Side-chain changes in a minibinder against an ArpU family transcriptional regulator

The site on this ArpU family transcriptional regulator mixes nonpolar patches with acidic and basic side chains, spread over helices and loops. A binder must cover the nonpolar surface while giving partners to the polar groups it shields from water. All structures and binding outcomes described here are computed, not measured.

Target sequence: MKLDTKATIEGITEVLEHYKTLKKIAGDNYVSKITAVFSFEPRSYTGTVRNPIEEHIVRQETARSYMDKIEQAINKIRDPYYRQVLIEKYVKSNISDIAIYMDLEYSSTEFYRLLDKAKIEFAHYYDGGSFLKYEKGKSVKDLFDFLGEL

Starting binder, 92 residues: SLRRHARNLRALFAYYRALMDEPGRSFVDVRRLLFIFVKEMLMVLRNPGFARRDQDEAIRFIERVKAAGSFGELDEIIREVEEFLEELEASH

Structure prediction before any mutation:
């Protein structure tokens, strides 16, 4: 079964692009949980019982939950180059792609190749790999061929 | 906890050191790895509870790494980062 890298990158790029909007909804009191980390324990959102609450508080907590998922996936990336380009482009305040790759001393070609690889790595860790896309039409048929006719 | 963050930073630096020590790493690659680490360290030190002086030290490390022109200068910075992280963990 072969990964569809283009479809996978397109899917998780949309997720990553919403991080800054989620940060606005989460409010000024949210502190990023991105750590420079080899974590030996998975982090999970643990919901608490809420009082009857206003809709903006539910939206804040929902945004914080999704931000936590994104940050957990970034924290699992071991490659320093992958982790840093994702942080610089999607987590930190708006700076241009040119400013990012000049600061990191990459050519534009190197930067975008690295960014694509970092996005594939992110997709493996995000939400249990639910955004991974595979080439259509072959995997199910190939599995039946492999197992033989039942 | 602040102690866990400090311990995690030390573990991460050991990983970066292993990468920087790989045969065939160019000066530019070693400087870039060290630069990425000290930027990640600053992000961790901006969590509430860490002293402002620790953030200021990380900023000075970032500036020194960008200005470094030799392996000898990088080695000096690496030793000082190691000492800084040891003190950071010991103080929490």
């Amino acid at each position: 079964m072969k990964l569809d890298t283009k479809a996978t990158i397109e899917g998780i790029t949309e997720v990553l692009e919403h991080y800054k909007t989620l940060k606005k909804i989460a409010g000024d009191n949210y502190v990023s949980k991105i750590t420079a980390v080899f974590s030996f324990e998975p982090r999970s959102y643990t919901g608490t019982v809420r009082n009857p609450i206003e809709e903006h508080i539910v939206r804040q907590e929902t945004a914080r939950s999704y931000m936590d998922k994104i940050e957990q996936a970034i924290n699992k990336i071991r490659d320093p180059y992958y982790r840093q380009v994702l942080i610089e482009k999607y987590v930190k305040s708006n700076i241009s792609d040119i400013a990012i790759y000049m600061d990191l001393e990459y050519s534009s070609t190197e930067f975008y190749r690295l960014l694509d690889k970092a996005k594939i790595e992110f997709a493996h860790y995000y939400d249990g790999g639910s955004f991974l896309k595979y080439e259509k039409g072959k995997s199910v048929k190939d599995l039946f061929d492999f197992l033989g006719e039942l | 906890s602040l102690r866990r963050h400090a311990r995690n930073l030390r573990a991460l630096f050991a990983y970066y050191r292993a990468l920087m020590d790989e045969p065939g790493r160019s000066f530019v690659d070693v400087r870039r790895l060290l630069f990425i680490f000290v930027k990640e360290m600053l992000m961790v030190l901006r969590n509430p509870g860490f002293a402002r002086r620790d953030q200021d030290e990380a900023i000075r490390f970032i500036e020194r790494v960008k200005a470094a022109g030799s392996f000898g200068e990088l080695d000096e910075i690496i030793r000082e980062v190691e000492e800084f992280l040891e003190e950071l963990e010991a103080s929490h």

The binder's second helix makes most of the starting contacts, running from the target's Glu105 and Tyr81 past Arg83 to the loop around Thr35. Its first helix lies against the target's Ala36, Phe38 and Pro80. Each variant is made from, and compared with, the best design so far.

1. Once P48F is introduced, the predicted interaction with the target strengthens. At the end of the binder's second helix, Pro48 packs against the target's Val31, whereas Phe48 lies against Thr35. The larger ring may cover this loop better, although binder Met43 loses contact with the target's Lys92. The change is kept.

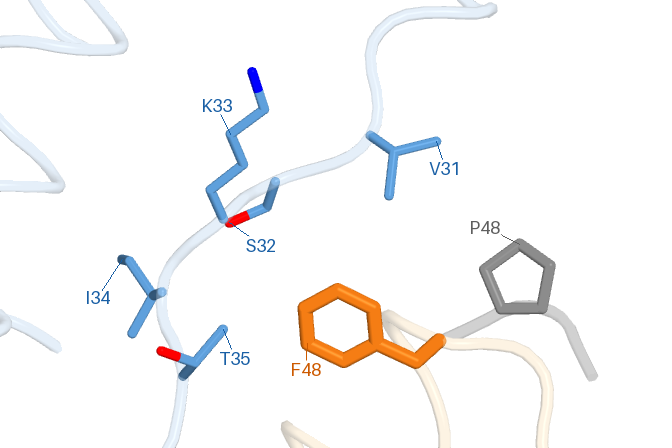
P48F beside target residues Val31 to Thr35, with the old side chain gray, the new one orange and the target's residues blue. Only one of the repeated predictions is pictured each time, with dashes for its possible hydrogen bonds; the discussion ignores those that don't recur across predictions.

2. If you make E82R, predicted binding stays about the same. Position 82, in the binder's fourth helix, makes no lasting target contact as either glutamate or arginine, which probably explains why reversing its charge matters so little. The change is not kept.

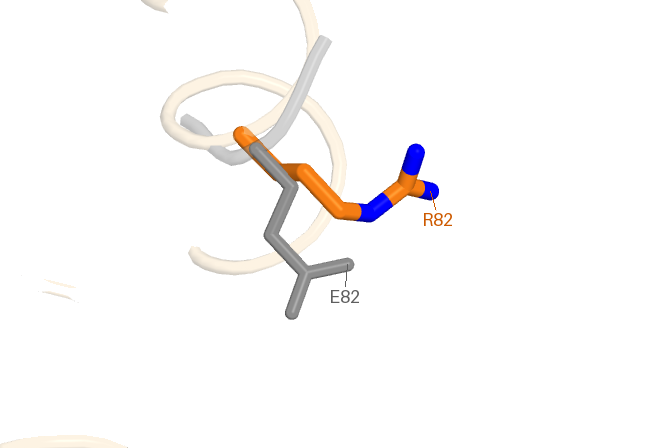
E82R, with no target residue close enough to be drawn.

3. The binder bearing V44T is predicted to bind about as well as the best design so far. In the second helix, Val44 packs against the target's Thr35, and the similarly sized threonine hydrogen-bonds to it instead. Binder Asn47 gains contact with the target's Ser32, while binder Tyr15 leaves Phe38. These exchanges appear to balance, and valine stays.

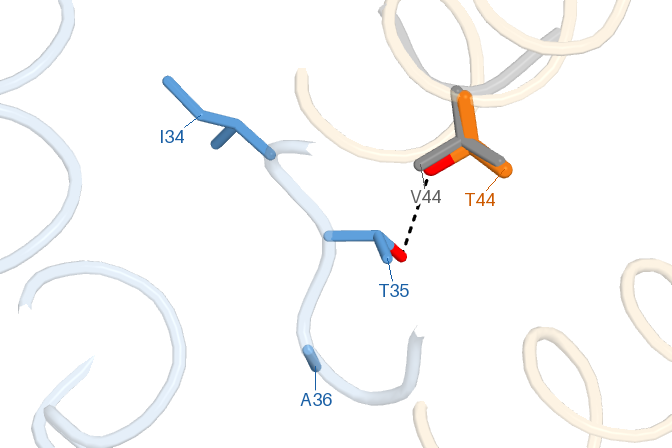
V44T with target Ile34, Thr35 and Ala36.

4. With M43L introduced, the modelled interaction is essentially unaltered. Met43 in the second helix reaches the target's Ile34 and Ile87, but the shorter leucine reaches only Ile34, and binder Tyr15 again leaves Phe38. Leucine seems to supply enough nonpolar surface here but offers no advantage, so methionine stays.

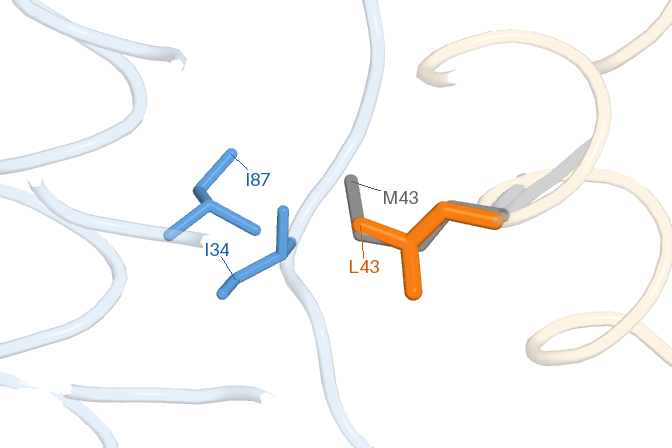
M43L with target Ile34 and Ile87.

5. If you make Y16N and R32Y together, predicted binding drops sharply. Tyr16 in the first helix packs on the target's Pro80 and hydrogen-bonds to Arg83. Arg32 in the second lies against the target's Tyr81 and Tyr106 and bonds to the backbone of Leu104 and Glu105. The variant has no reliable modelled position on the target. Tyrosine is unlikely to reproduce arginine's backbone bonds, and asparagine offers less packing surface, but the two effects cannot be separated. Both changes are dropped.

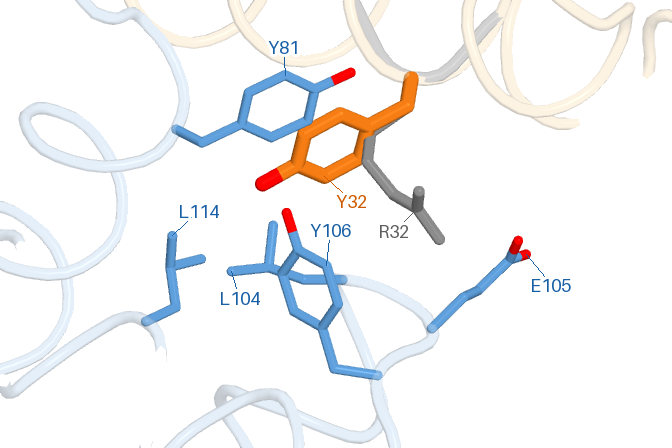
R32Y, laid onto the earlier design's pose, with target Tyr81, Leu104, Glu105, Tyr106 and Leu114.

6. The binder bearing R31N and E40Q is predicted to bind far more weakly. In the second helix, Arg31 forms a salt bridge with the target's Glu105, and Glu40 forms one with Arg83. Neutral amides can sustain neither, and the complex can no longer be modelled with confidence. Either loss, or both, could be responsible, and the charged residues stay.

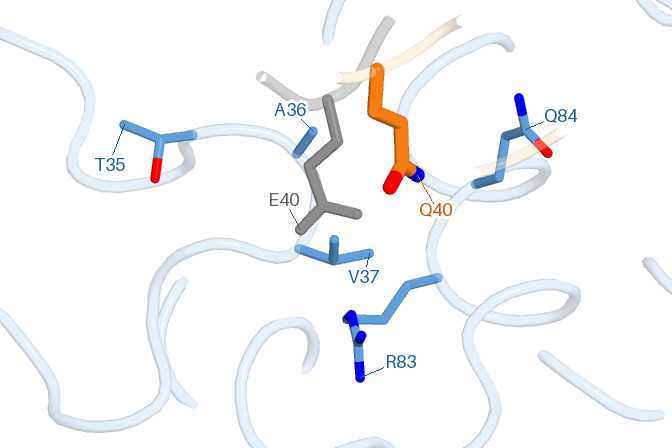
E40Q with target Thr35, Ala36, Val37, Arg83 and Gln84.

7. Once Y16F and L33V are introduced, the predicted interaction weakens. Binder Phe16 lacks the hydroxyl that bonds to the target's Arg83, and it also loses steady contact with Pro80. In the second helix, Val33 still packs on the target's Pro80 and Tyr81, as leucine does. New contacts from binder Arg32 to target Glu110 and binder Phe37 to target Pro80 do not make up the difference. Disengagement at position 16 is a plausible cause, though the smaller valine may contribute. Neither change is kept.

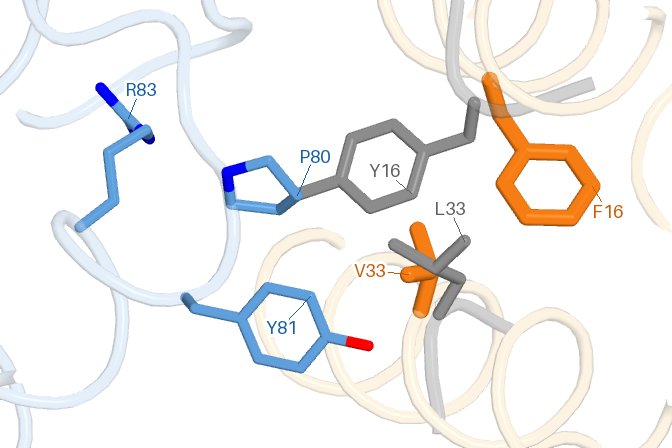
L33V and Y16F with target Pro80, Tyr81 and Arg83.

8. If you make L9F and E40Q, predicted binding holds roughly level. In the first helix, Phe9 packs on the target's Ala36, which leucine only grazes. Binder Gln40 replaces the salt bridge to target Arg83 with a hydrogen bond and packing. Elsewhere, binder Arg25 bonds to target Tyr81 and binder Val44 meets Ala36, while binder Tyr15 loses a bond to the Arg78 backbone. Glutamine is thus tolerated in this setting, which casts suspicion on R31N in variant 6, unless Phe9 is compensating here. The pair is not kept.

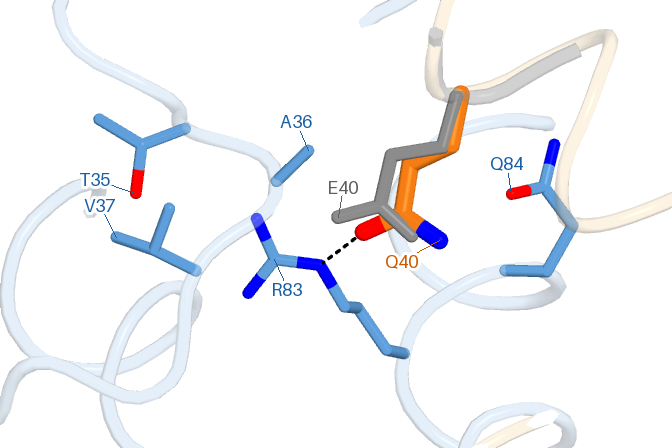
E40Q with target Thr35, Ala36, Val37, Arg83 and Gln84.

9. The binder bearing F35Y and V44T is predicted to bind better than the best design so far. Phe35 in the second helix only brushes the target's Asp103 and Leu104, whereas tyrosine packs on both and hydrogen-bonds to Asp103. Binder Thr44 makes only light contact with target Thr35 and Ala36, and binder Tyr15 loses its contacts with Phe38 and the Arg78 backbone. Since V44T alone is neutral in variant 3, the gain probably comes from tyrosine, whose ring and hydroxyl suit a leucine beside a carboxylate. Both changes carry forward.

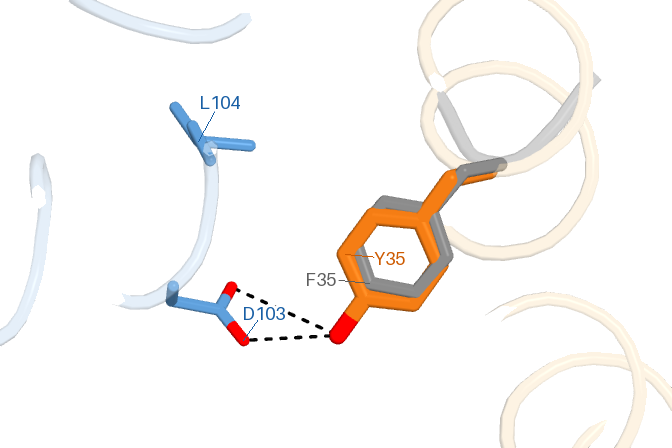
F35Y with target Asp103 and Leu104.

10. With Y35N and E40I introduced, the modelled interaction weakens greatly, and no dependable binding arrangement emerges. Asparagine is probably too short to replace binder Tyr35 against the target's Asp103 and Leu104. Binder Glu40 packs on target Ala36 and pairs with Arg83, to which isoleucine, unlike glutamine, can offer no side-chain hydrogen bond. The share of each change is unknown, and both are dropped.

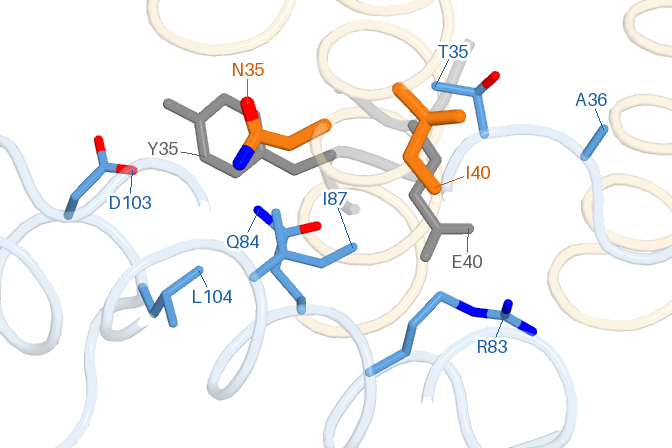
E40I and Y35N with target Thr35, Ala36, Arg83, Gln84, Ile87, Asp103 and Leu104.

11. If you make L19F and R25S, predicted binding falls steeply. Leu19 in the first helix packs on the target's Pro80, and Arg25 in the following loop lightly touches Tyr81. The variant cannot be placed confidently. A rigid ring may crowd Pro80, and serine may be too short to reach Tyr81, but these modest contacts do not readily explain so large a loss. Neither change is kept.

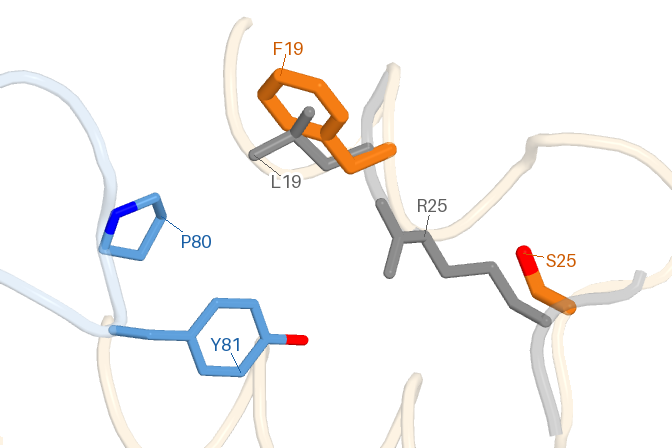
L19F and R25S, laid onto the earlier design's pose, with target Pro80 and Tyr81.

12. The binder bearing S1A and R31L is predicted to bind much less well, again without a trustworthy model of the complex. Ser1, at the binder's amino terminus, has no steady target contact, while leucine at 31 removes the salt bridge to the target's Glu105. Together with variant 6, this suggests that the positive charge matters, although position 31 is never changed alone. Both changes are dropped.

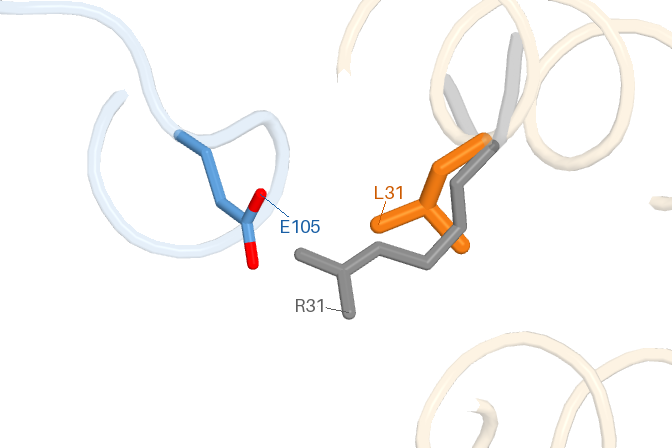
R31L, laid onto the earlier design's pose, with target Glu105.

13. Once K39V and M43V are introduced, the predicted interaction is far weaker and its geometry uncertain. Binder Lys39 forms salt bridges with the target's Glu88 and Asp103, despite the nearby positive charge of Lys92. Valine cannot pair with these acids, and at position 43 it has less reach toward the target's Ile34 and Ile87. Its branching near the backbone may also destabilize the second helix. The causes are not separable, and neither change is kept.

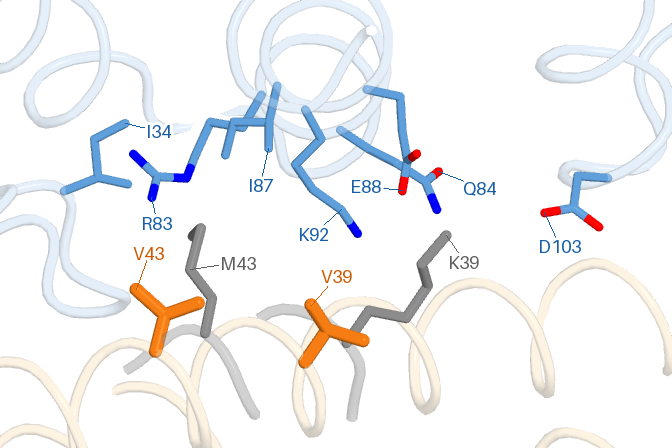
K39V and M43V with target Ile34, Arg83, Gln84, Ile87, Glu88, Lys92 and Asp103.

14. If you make R4Y and I36L, predicted binding goes down. Arg4 in the first helix has no steady target contact, whereas Tyr4 packs on the target's Ser39, Phe40 and Glu41 and bonds to the Glu41 backbone. Binder Ala11, Leu12 and Tyr15 also gain contact with target Phe38. In the second helix, Leu36 meets the same target residues as isoleucine: Pro80, Tyr81 and Gln84. The contacts do not explain the decline, a reminder that a larger interface need not be a better one. The pair is dropped.

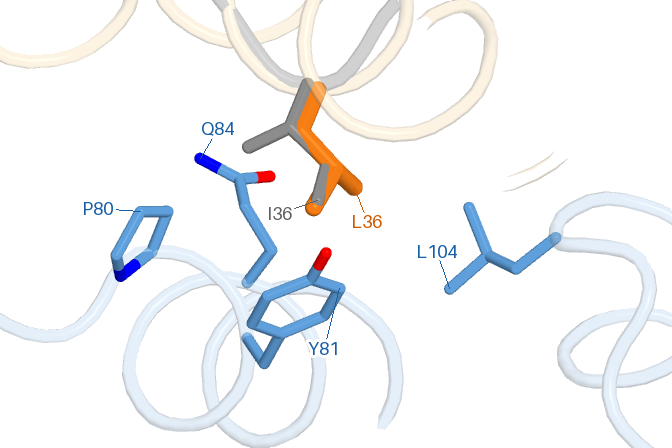
I36L with target Pro80, Tyr81, Gln84 and Leu104.

15. The binder bearing R4E and Y35F is predicted to bind worse than the best design so far. Binder Glu4 only skims the target's Phe40. Binder Phe35 loses the hydrogen bond to target Asp103 and sits loosely against Asp103 and Leu104. This agrees with the value inferred for the hydroxyl in variant 9, though the charge reversal at position 4 may also cost something. Neither change is kept.

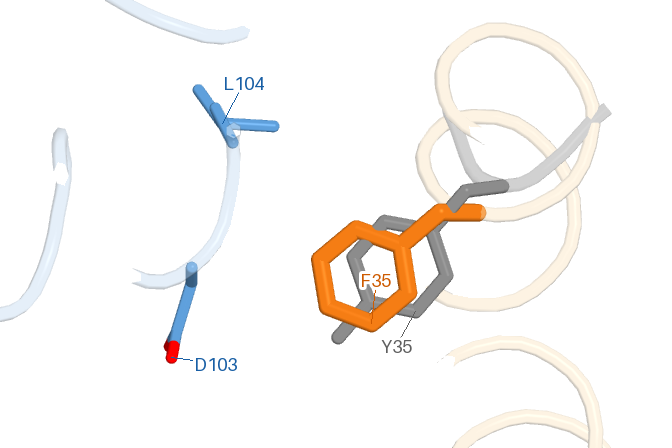
Y35F with target Asp103 and Leu104.

16. With N8G introduced, the modelled interaction strengthens. Asn8 in the first helix packs on the target's Val37. Glycine hardly touches that residue, and neighboring binder Leu9 packs on it instead. Although glycine usually destabilizes helices, removing the polar amide may let a nonpolar partner reach the valine. The change is kept.

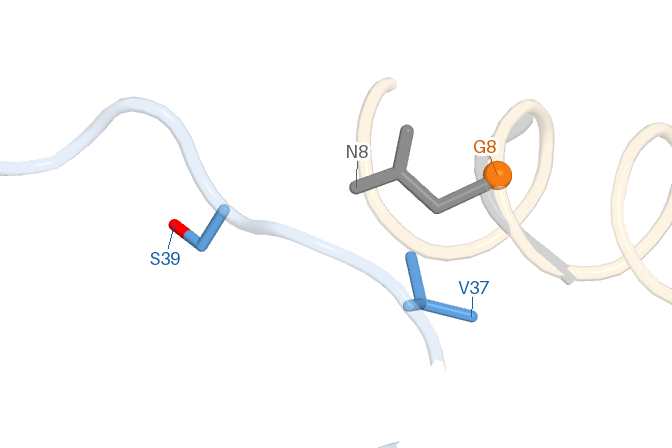
N8G with target Val37 and Ser39.

17. If you make H5L and Y16H, predicted binding goes up. In the first helix, His5 grazes the target's Val37 and Ser39, while Leu5 grazes Val37 and Phe38, a nonpolar pair that may suit it. Binder Tyr16 by now only packs on target Pro80, without bonding to Arg83, and histidine preserves that packing. Binder Leu33 loses contact with Pro80. These small shifts do not clearly explain the gain or assign it to either change. Both are kept.

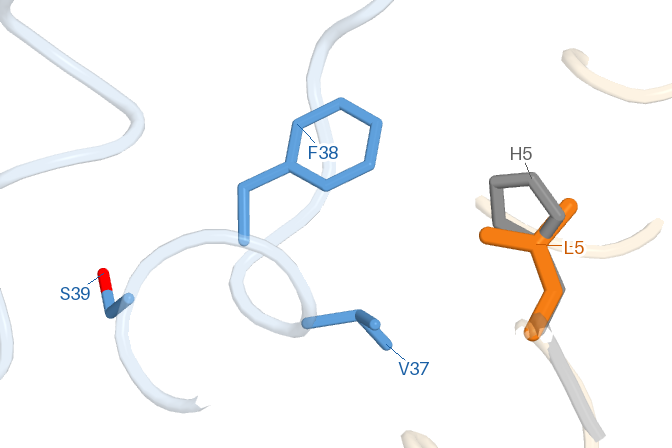
H5L with target Val37, Phe38 and Ser39.

Variant 17 is the best design overall. It carries H5L, N8G, Y16H, F35Y, V44T and P48F, and is predicted to bind far better than the starting design, with a confidently modelled interface.

Final sequence: SLRRLARGLRALFAYHRALMDEPGRSFVDVRRLLYIFVKEMLMTLRNFGFARRDQDEAIRFIERVKAAGSFGELDEIIREVEEFLEELEASH

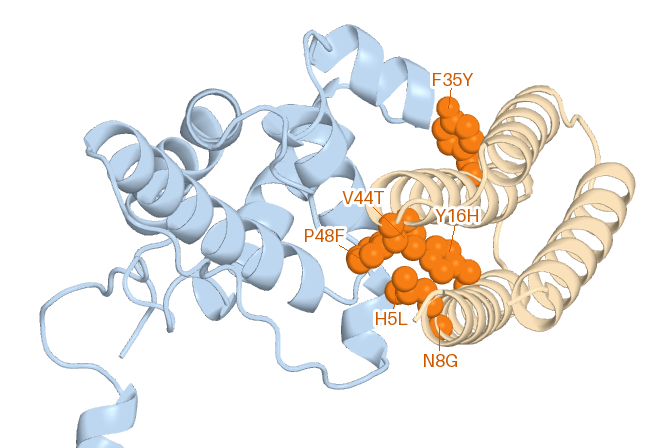
The final complex, with the target pale blue, the binder pale orange and the side chains that differ from the start as orange spheres.

The predictions favor a second helix that answers the target's polar groups with long, complementary side chains. Binder Arg31 pairs with target Glu105, Arg32 bonds to the backbone of Leu104 and Glu105, and Lys39 pairs with Glu88 and Asp103. Binder position 40 appears to need a hydrogen-bond acceptor for target Arg83, either glutamate or possibly glutamine. At binder position 35, tyrosine is favored for covering target Leu104 while bonding to Asp103.

The predictions also favor close packing around these polar contacts. Binder Leu19, Ile36 and a ring at 16 cover the target's Pro80, with histidine serving at 16 in the final design. Methionine or leucine at binder position 43 meets target Ile34, and phenylalanine at 48 covers the loop around Thr35. Glycine at binder position 8 appears to leave room for Leu9 against target Val37.

The changes to avoid, judging from paired substitutions, are those that remove the positive charge at binder positions 31, 32 or 39, put a short side chain at 35, or leave a purely nonpolar one at 40. Added bulk or a charge reversal away from the interface brings no predicted benefit merely by being there.